Designing a minibinder for a PqqD family peptide modification chaperone

A tryptophan on a beta strand is the landmark of this site on a PqqD family peptide modification chaperone from an Actinomycetes bacterium. Around it lie an arginine, several hydrophobic side chains and a helix bearing glutamates.

Target sequence: MVIWSRAGNVLWRSVPGYLVLATDGGTPSEVFGSGSEVWELLQHPVETEALVTALAEAYSTTVELVRPAVERLLEQLLAGGYVEQTG

Starting design, a 92-residue minibinder: QKFSDEELQFLFYQFFKYIWEQDEENARKLQKQLKKAAENDPDLERKFEKAIPLFRKILVKYIKENDEEKAIKKAAEVIEKIFGGDDDIEID

Backbone model:
């Protein structure tokens, strides 16, 4: 069970379909598409499966089709220092 | 439903302000209102579609400074130029 949460001290702004994120030490990252929805869901700590399920419902599709994109996005956000994992 | 150009400029400004303030609920409500108004108003649709990428550039430019006053001032300038018909709007 992996729980995701927003990292501390992340600056962000969002319009529908677009998210920009920044930390003190890095260049801002732009995220298009469902990333803004993922970020919104991360307002509170959330399990990977809950994220994937919520997005599959939002896009009227299956968890299996959504999971790879969500996991890839979470890896990118983690690498950028924008999210944290807890196990 | 029709809005005057002055009312539309205020709504674009308020939309950006909601985004900057991270008021996602009101930003979403206002976007929905604007999209509905644009369904039968090609000029408004064009202005709103022009505004979105410019607003994104403002967000990228000012997010690390986290300077609301500068971001809002730039957004207001951009909105005025969009409604004034300018095609060359730059975010430095």
């Amino acid at each position: 069970m992996v729980i995701w949460s927003r990292a501390g001290n992340v600056l962000w702004r969002s319009v529908p379909g677009y998210l920009v994120l920044a930390t003190d030490g890095g260049t801002p990252s732009e995220v298009f598409g469902s990333g803004s929805e993922v970020w919104e869901l991360l307002q509170h700590p959330v399990e990977t499966e809950a994220l994937v399920t919520a997005l599959a419902e939002a896009y009227s599709t299956t968890v299996e089709l959504v999971r790879p994109a969500v996991e890839r996005l979470l890896e990118q956000l983690l690498a950028g220092g924008y999210v944290e994992q807890t196990g | 439903q029709k809005f005057s150009d002055e009312e539309l400029q205020f709504l674009f400004y308020q939309f950006f302000k909601y985004i900057w303030e991270q008021d996602e609920e009101n930003a979403r409500k206002l976007q929905k209102q604007l999209k509905k108004a644009a369904e039968n108003d090609p000029d408004l649709e064009r202005k709103f579609e022009k505004a979105i990428p410019l607003f994104r550039k403002i967000l990228v430019k000012y997010i690390k400074e986290n300077d609301e006053e500068k971001a809002i001032k730039k957004a207001a300038e951009v909105i005025e130029k969009i409604f004034g018909g300018d095609d060359d709007i730059e975010i430095d």

All structures and binding changes described here come from computer predictions, not laboratory measurements. Each round mutates the parent sequence, meaning the best design so far, and is judged against it. Mutations are always in the binder and are carried forward only if they improve predicted binding.

What does I63F do in the binder's third helix? Predicted binding is reduced. Ile63 nestles among the target's Leu11, Trp12, Val20, Leu21, Ala22 and Pro28. Phenylalanine keeps these neighbors and adds Arg13, but contacts shift elsewhere: binder Gln31 leaves target Pro16 and binder Val60 leaves target Glu30, while others form, including a salt bridge from binder Glu24 to target Arg6. The ring may fit this hydrophobic patch only by displacing the binder.

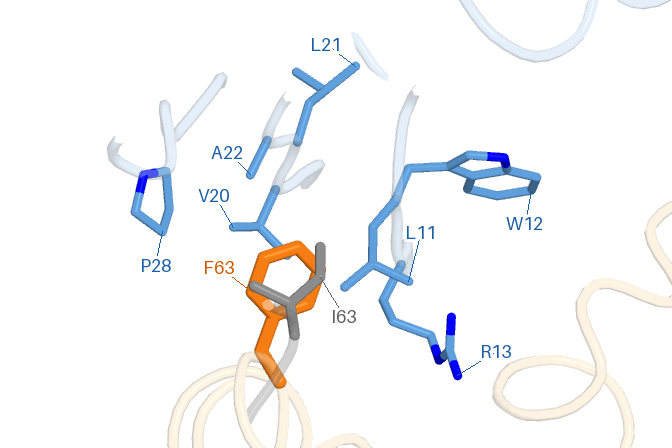
I63F beside target Leu11, Trp12, Arg13, Val20 and Pro28, with the old side chain gray, the new one orange and target residues blue. These views use one predicted model apiece and draw its polar contacts as dashes; a bond that most other predictions lack is treated as absent in the text.

How does I63M fare at the same position? It is predicted to bind much worse, and no reliable binding arrangement emerges. Methionine is hydrophobic and close to isoleucine in size, but it is unbranched and flexible. The patch around target Trp12 and Val20 seems to require a particular shape as well as a nonpolar surface.

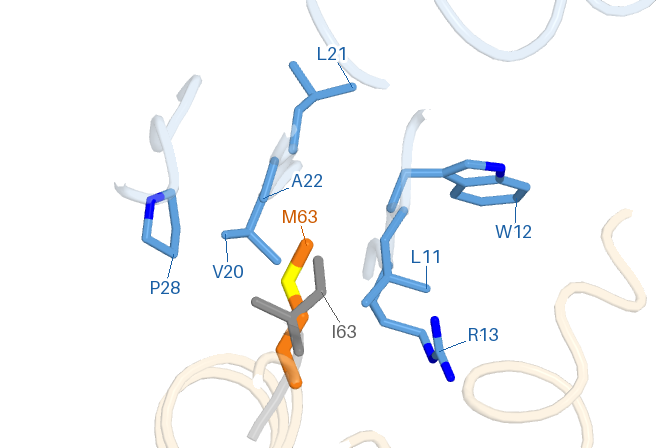
I63M among target Leu11, Trp12, Val20, Ala22 and Pro28.

What happens with Q22G+E45K+I63V? Predicted binding falls sharply, leaving the binder's placement uncertain. In the parent sequence, loop residue Gln22 lies against target Trp12 and hydrogen-bonds to its backbone, while Glu45, in the third helix, has no consistent target contact. Glycine removes the glutamine side chain and valine shrinks the contact at 63, but the loss cannot be assigned to one mutation.

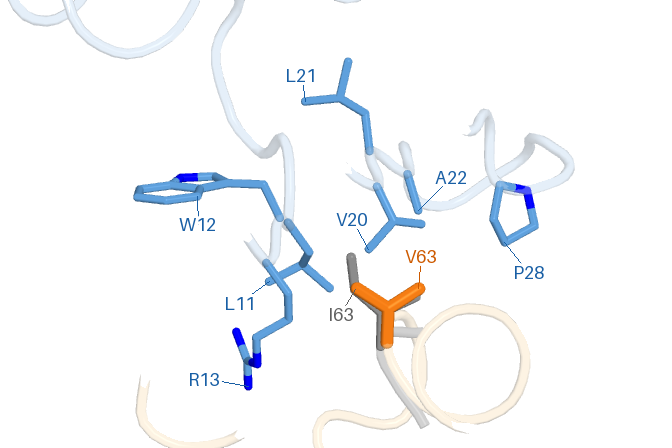
I63V with target Leu11, Trp12, Val20 and Pro28.

What is the effect of R56L, in the third helix? Predicted binding is greatly reduced. Leucine touches target Tyr18 just as Arg56 does, and binder residues 52 and 60 gain contacts with target Tyr18 and Val20, respectively. However, binder Ile63 loses touch with target Leu21 and Ala22. Arginine's length or charge, both well suited to an aromatic ring, may help hold the helix in position.

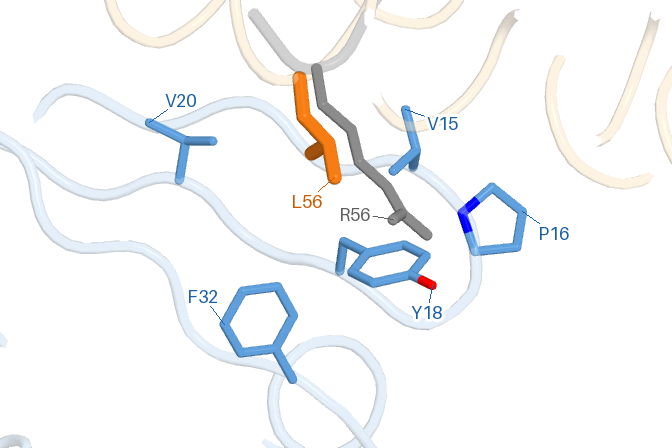
R56L near target Tyr18, Val20 and Phe32.

How does Q31F+L59E+N66D compare with the parent sequence? It is predicted to bind far worse, with no dependable model of the complex. Originally, Gln31 in the second helix touches target Pro16, Leu59 in the third rests against target Arg13, and loop residue Asn66 hydrogen-bonds to that arginine. Adding acids near an arginine looks attractive, but a charge at 59 could disrupt nonpolar packing. The individual effects are not separated here.

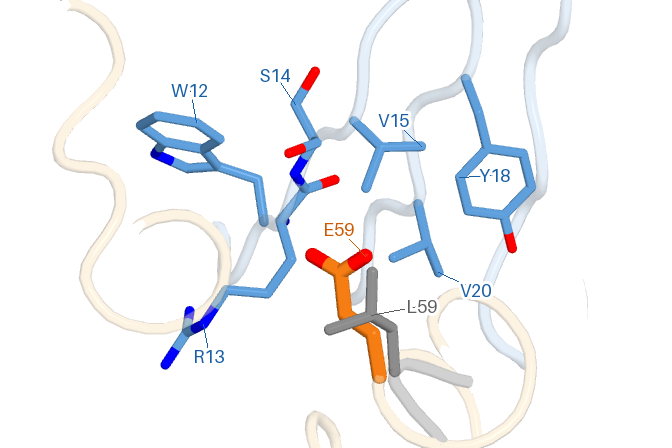
L59E, overlaid on the parent sequence's pose, near target Arg13, Val15 and Tyr18.

What does I63V do alone? It causes a large drop in predicted binding. Valine still meets target Leu11, Trp12, Val20 and Pro28, but no longer reaches Leu21 or Ala22. Being one carbon shorter than isoleucine, it probably leaves the patch underfilled. This mutation alone could account for the result of Q22G+E45K+I63V.

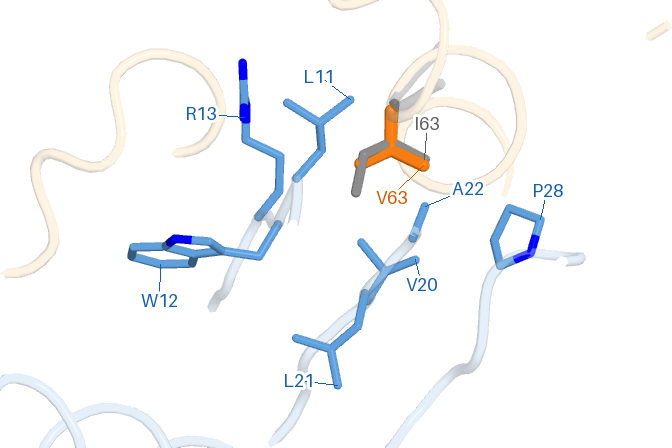
I63V beside target Leu11, Trp12, Val20, Leu21, Ala22 and Pro28.

What follows from R56G? Predicted binding is much reduced, and the model cannot place the binder with confidence. Glycine has no side chain to lay against target Tyr18 and tends to destabilize helices. Together with the leucine result, this suggests that arginine supplies more than simple contact.

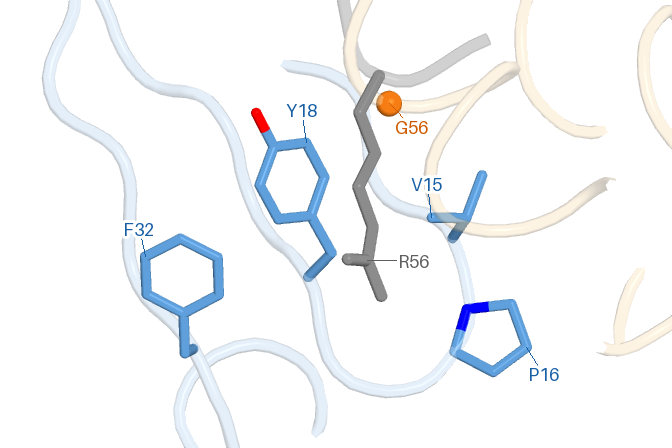
R56G near target Tyr18 and Phe32.

How does the binder respond to Q22M? It is predicted to bind far worse and has no clear docking position. Methionine has roughly glutamine's reach and could cover target Trp12, but it lacks the amide for hydrogen bonding to the backbone there. That bond may help fix the binder's loop against the strand.

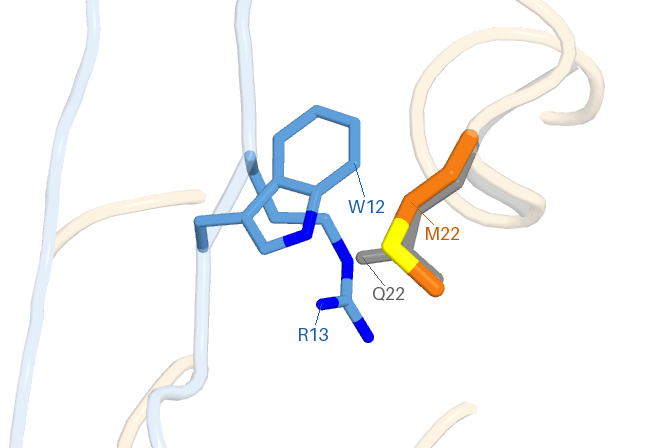
Q22M beside target Trp12 and Arg13.

What comes of E24A+L59K+V60I? Predicted binding drops steeply, and the geometry of the complex is left in doubt. Glu24, in the second helix, touches target Trp12 and sits near the like-charged target Glu40, while Val60, in the third, contacts target Glu30. Alanine removes a possible repulsion, but lysine at 59 brings a positive charge toward target Arg13. That could be costly, though none of these mutations is isolated.

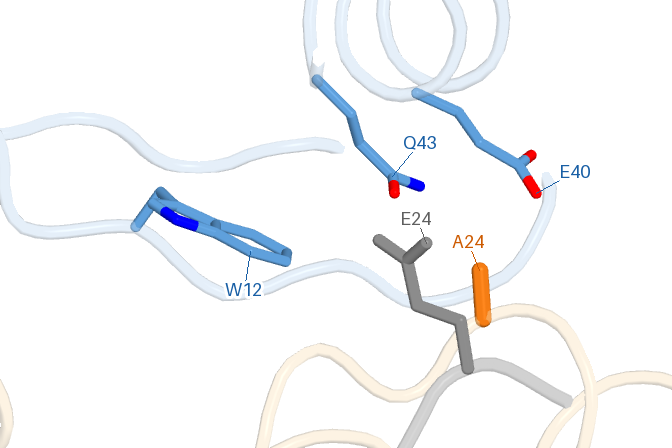
E24A, overlaid on the parent sequence's pose, near target Trp12, Glu40 and Gln43.

What does Q22G+V60L+K64G change? Predicted binding is greatly reduced, with no trustworthy bound structure. Loop residue Lys64 normally lies against target Ala22 and Pro28 and hydrogen-bonds to the backbone of target Asp24 and Gly26. The glycines strip the side chains from both 22 and 64 and may loosen their loops, obscuring whatever leucine does at 60.

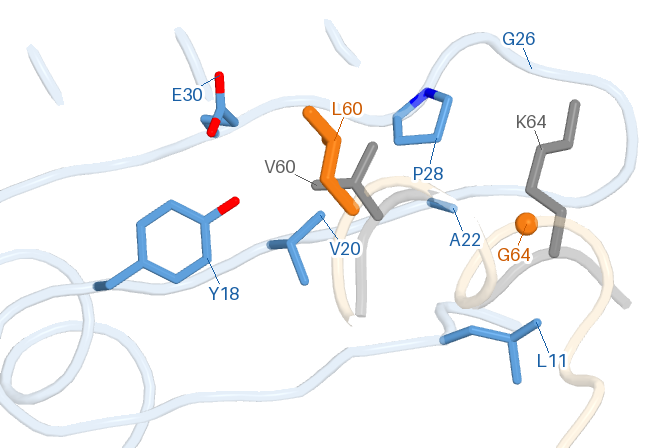
K64G and V60L near target Ala22, Gly26, Pro28 and Glu30.

Where does I19A+Q22G+I63V leave the design? It is predicted to bind much worse and lacks a convincing placement. Ile19, in the first helix, touches target Val15, and alanine shortens that side chain. Since I63V is very costly by itself and Gln22 is also removed, the result says little about position 19.

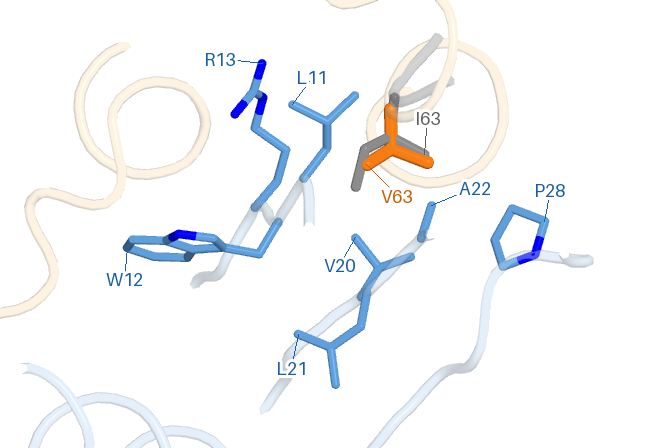
I63V with target Leu11, Trp12, Val20 and Pro28.

What about L59I? The loss in predicted binding is large, and no well-defined complex results. Isoleucine has the same atoms as leucine but branches closer to the backbone, which may spoil the fit against target Arg13 or within the binder's helix. Every replacement tried at 59 has accompanied a steep predicted loss, although only this one is isolated.

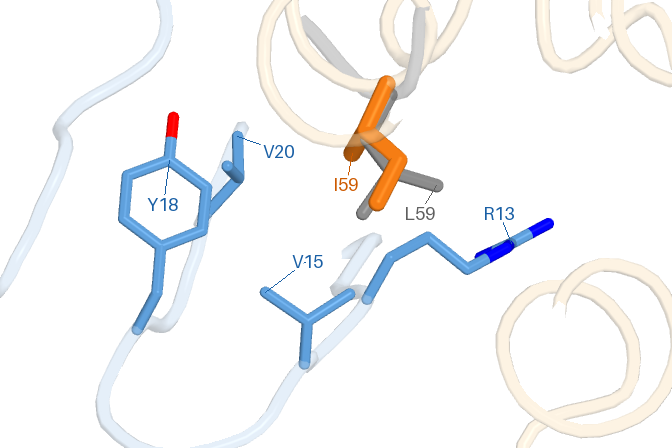
L59I near target Arg13, Val15, Tyr18 and Val20.

What is the result of W20F, in the first helix? The design is predicted to bind worse. Like tryptophan, phenylalanine lies against target Arg13 and makes a backbone hydrogen bond to it, so the contacts do not explain the decline. The larger indole ring may simply cover the arginine better. The starting design is still the parent sequence.

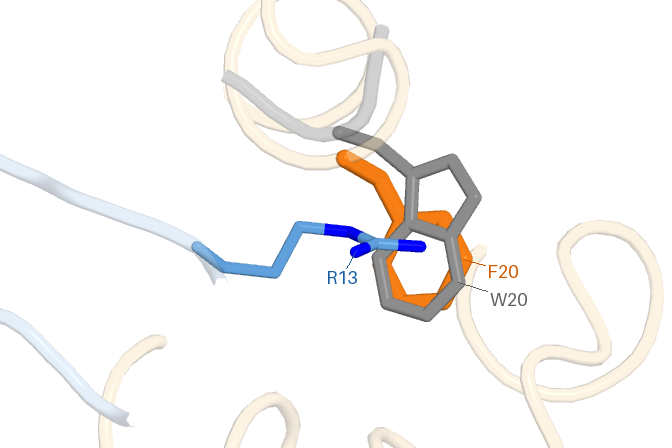
W20F beside target Arg13.

How does E24M turn out? Predicted binding is improved, and this variant becomes the parent sequence. Glutamate touches target Trp12 but lies close to target Glu40, whereas the neutral methionine settles against target Ser14. Relief of charge repulsion is a likely contributor. Alanine also removes the charge, but its companion mutations may have masked any benefit.

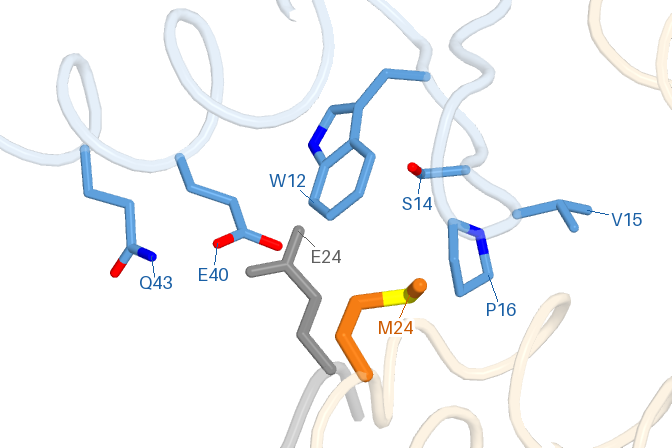
E24M among target Trp12, Ser14, Val15 and Glu40.

What does R28K+V60L+E65S do to this parent sequence? It is predicted to bind better, and all three mutations are carried forward. Lys28, in the second helix, preserves arginine's salt bridge to target Glu40. Leu60 touches target Pro28 and Glu30, as valine does in the parent sequence, and loop position 65 has no lasting target contact before or after. Binder Lys64 even loses contact with target Ala22. The contacts offer no clear reason for the gain, and no single mutation can take the credit.

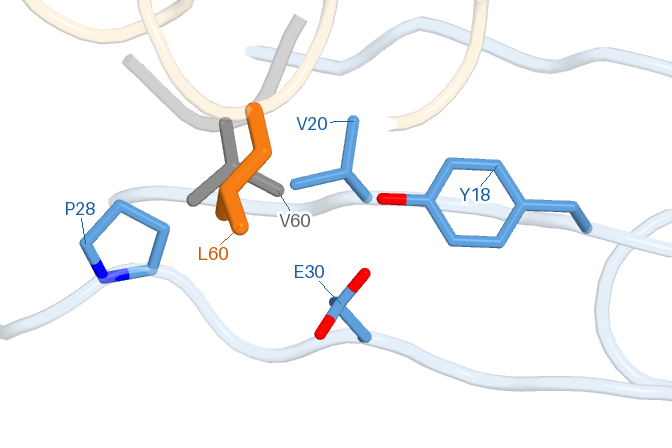
V60L near target Val20, Pro28 and Glu30.

What effect does Q22D have? Predicted binding is sharply reduced, so the mutation is dropped. Aspartate still touches target Trp12 but loses the hydrogen bond to its backbone, and binder Gln31 parts from target Pro16. Aspartate is shorter than glutamine and, when charged, cannot donate a hydrogen bond. As with methionine, the missing amide is a plausible cause.

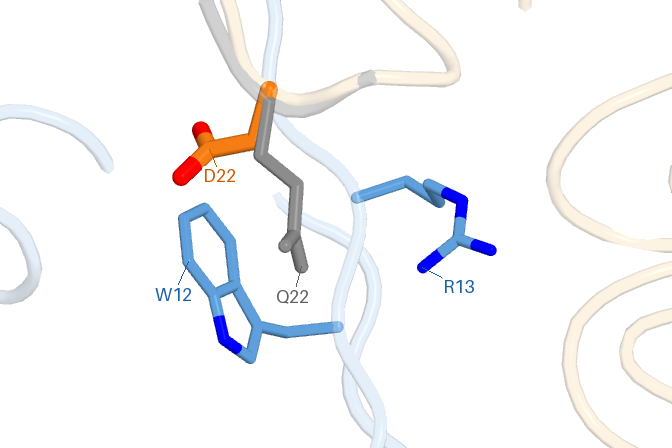
Q22D beside target Trp12 and Arg13.

What does N66D do by itself? Predicted binding is essentially unchanged, and Asn66 stays. The hydrogen bond to target Arg13 becomes a salt bridge, and binder Lys64 regains contact with target Ala22. The charge attraction may be offset by the cost of shedding water. This makes N66D a less likely cause of the loss seen with Q31F+L59E+N66D, although the parent sequence has since changed.

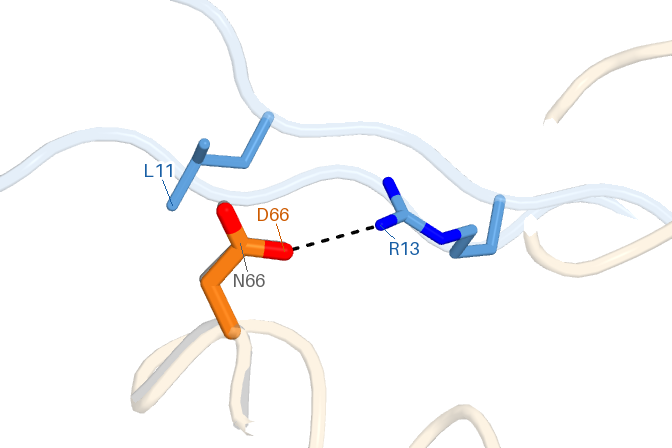
N66D near target Leu11 and Arg13.

How does I19S fare? Predicted binding is improved, and the mutation is kept. Serine maintains isoleucine's contact with target Val15. Meanwhile, binder Phe15 gains contact with target Pro16, and binder Met24 reaches target Val15 and Glu40. The smaller side chain may let its neighbors move closer to the target.

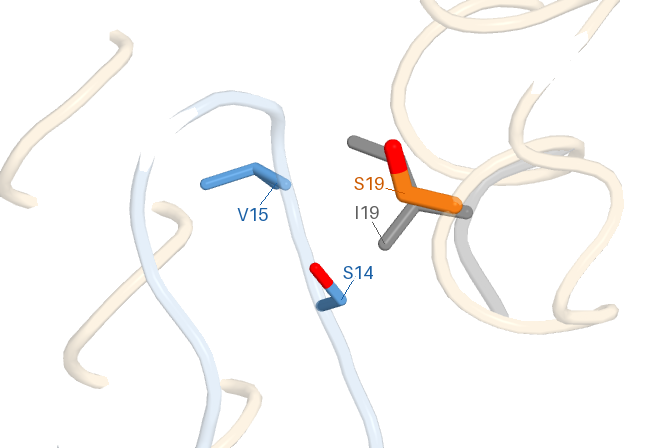
I19S beside target Ser14 and Val15.

The best design overall carries I19S+E24M+R28K+V60L+E65S. It is predicted to bind far better than the starting design, and its interface is modeled with confidence.

Final design: QKFSDEELQFLFYQFFKYSWEQDMENAKKLQKQLKKAAENDPDLERKFEKAIPLFRKILLKYIKSNDEEKAIKKAAEVIEKIFGGDDDIEID

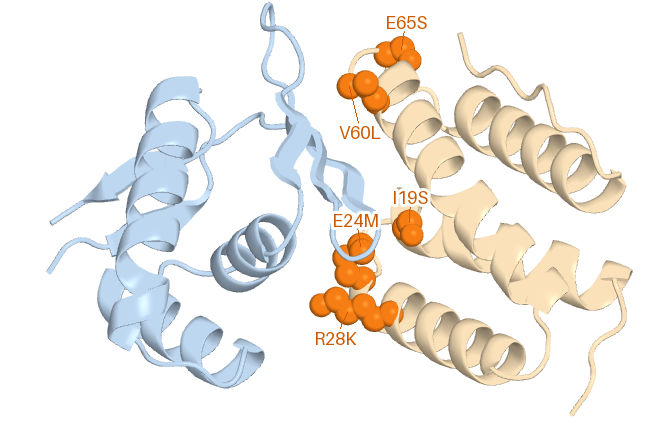
The whole final complex, with the target pale blue, the binder pale orange and side chains that differ from the start as orange spheres.

The predictions favor a closely fitted third helix on this target's strands. Binder position 63 wants isoleucine in the patch around target Leu11, Trp12, Val20 and Pro28, in preference to valine, methionine or phenylalanine. Position 59 favors leucine against target Arg13, Ser14 and Tyr18, and position 56 favors arginine against target Tyr18 and Phe32. Along target Trp12 and Arg13, the preferred binder residues are glutamine at 22 for its hydrogen bond to the backbone, tryptophan at 20, and either asparagine or aspartate at 66.

Near target Glu37 and Glu40, the predictions favor neutral methionine at binder position 24, and the final design meets both acids with Lys28. Small serine suits position 19 beside target Val15. Binder Leu60 and Lys64 contact target Pro28, although their separate contributions are untested. The changes to avoid, on these predictions, are an acid at 24, loss of the amide at 22, a shorter side chain at 56 or 20, and even conservative hydrophobic swaps at 59 and 63.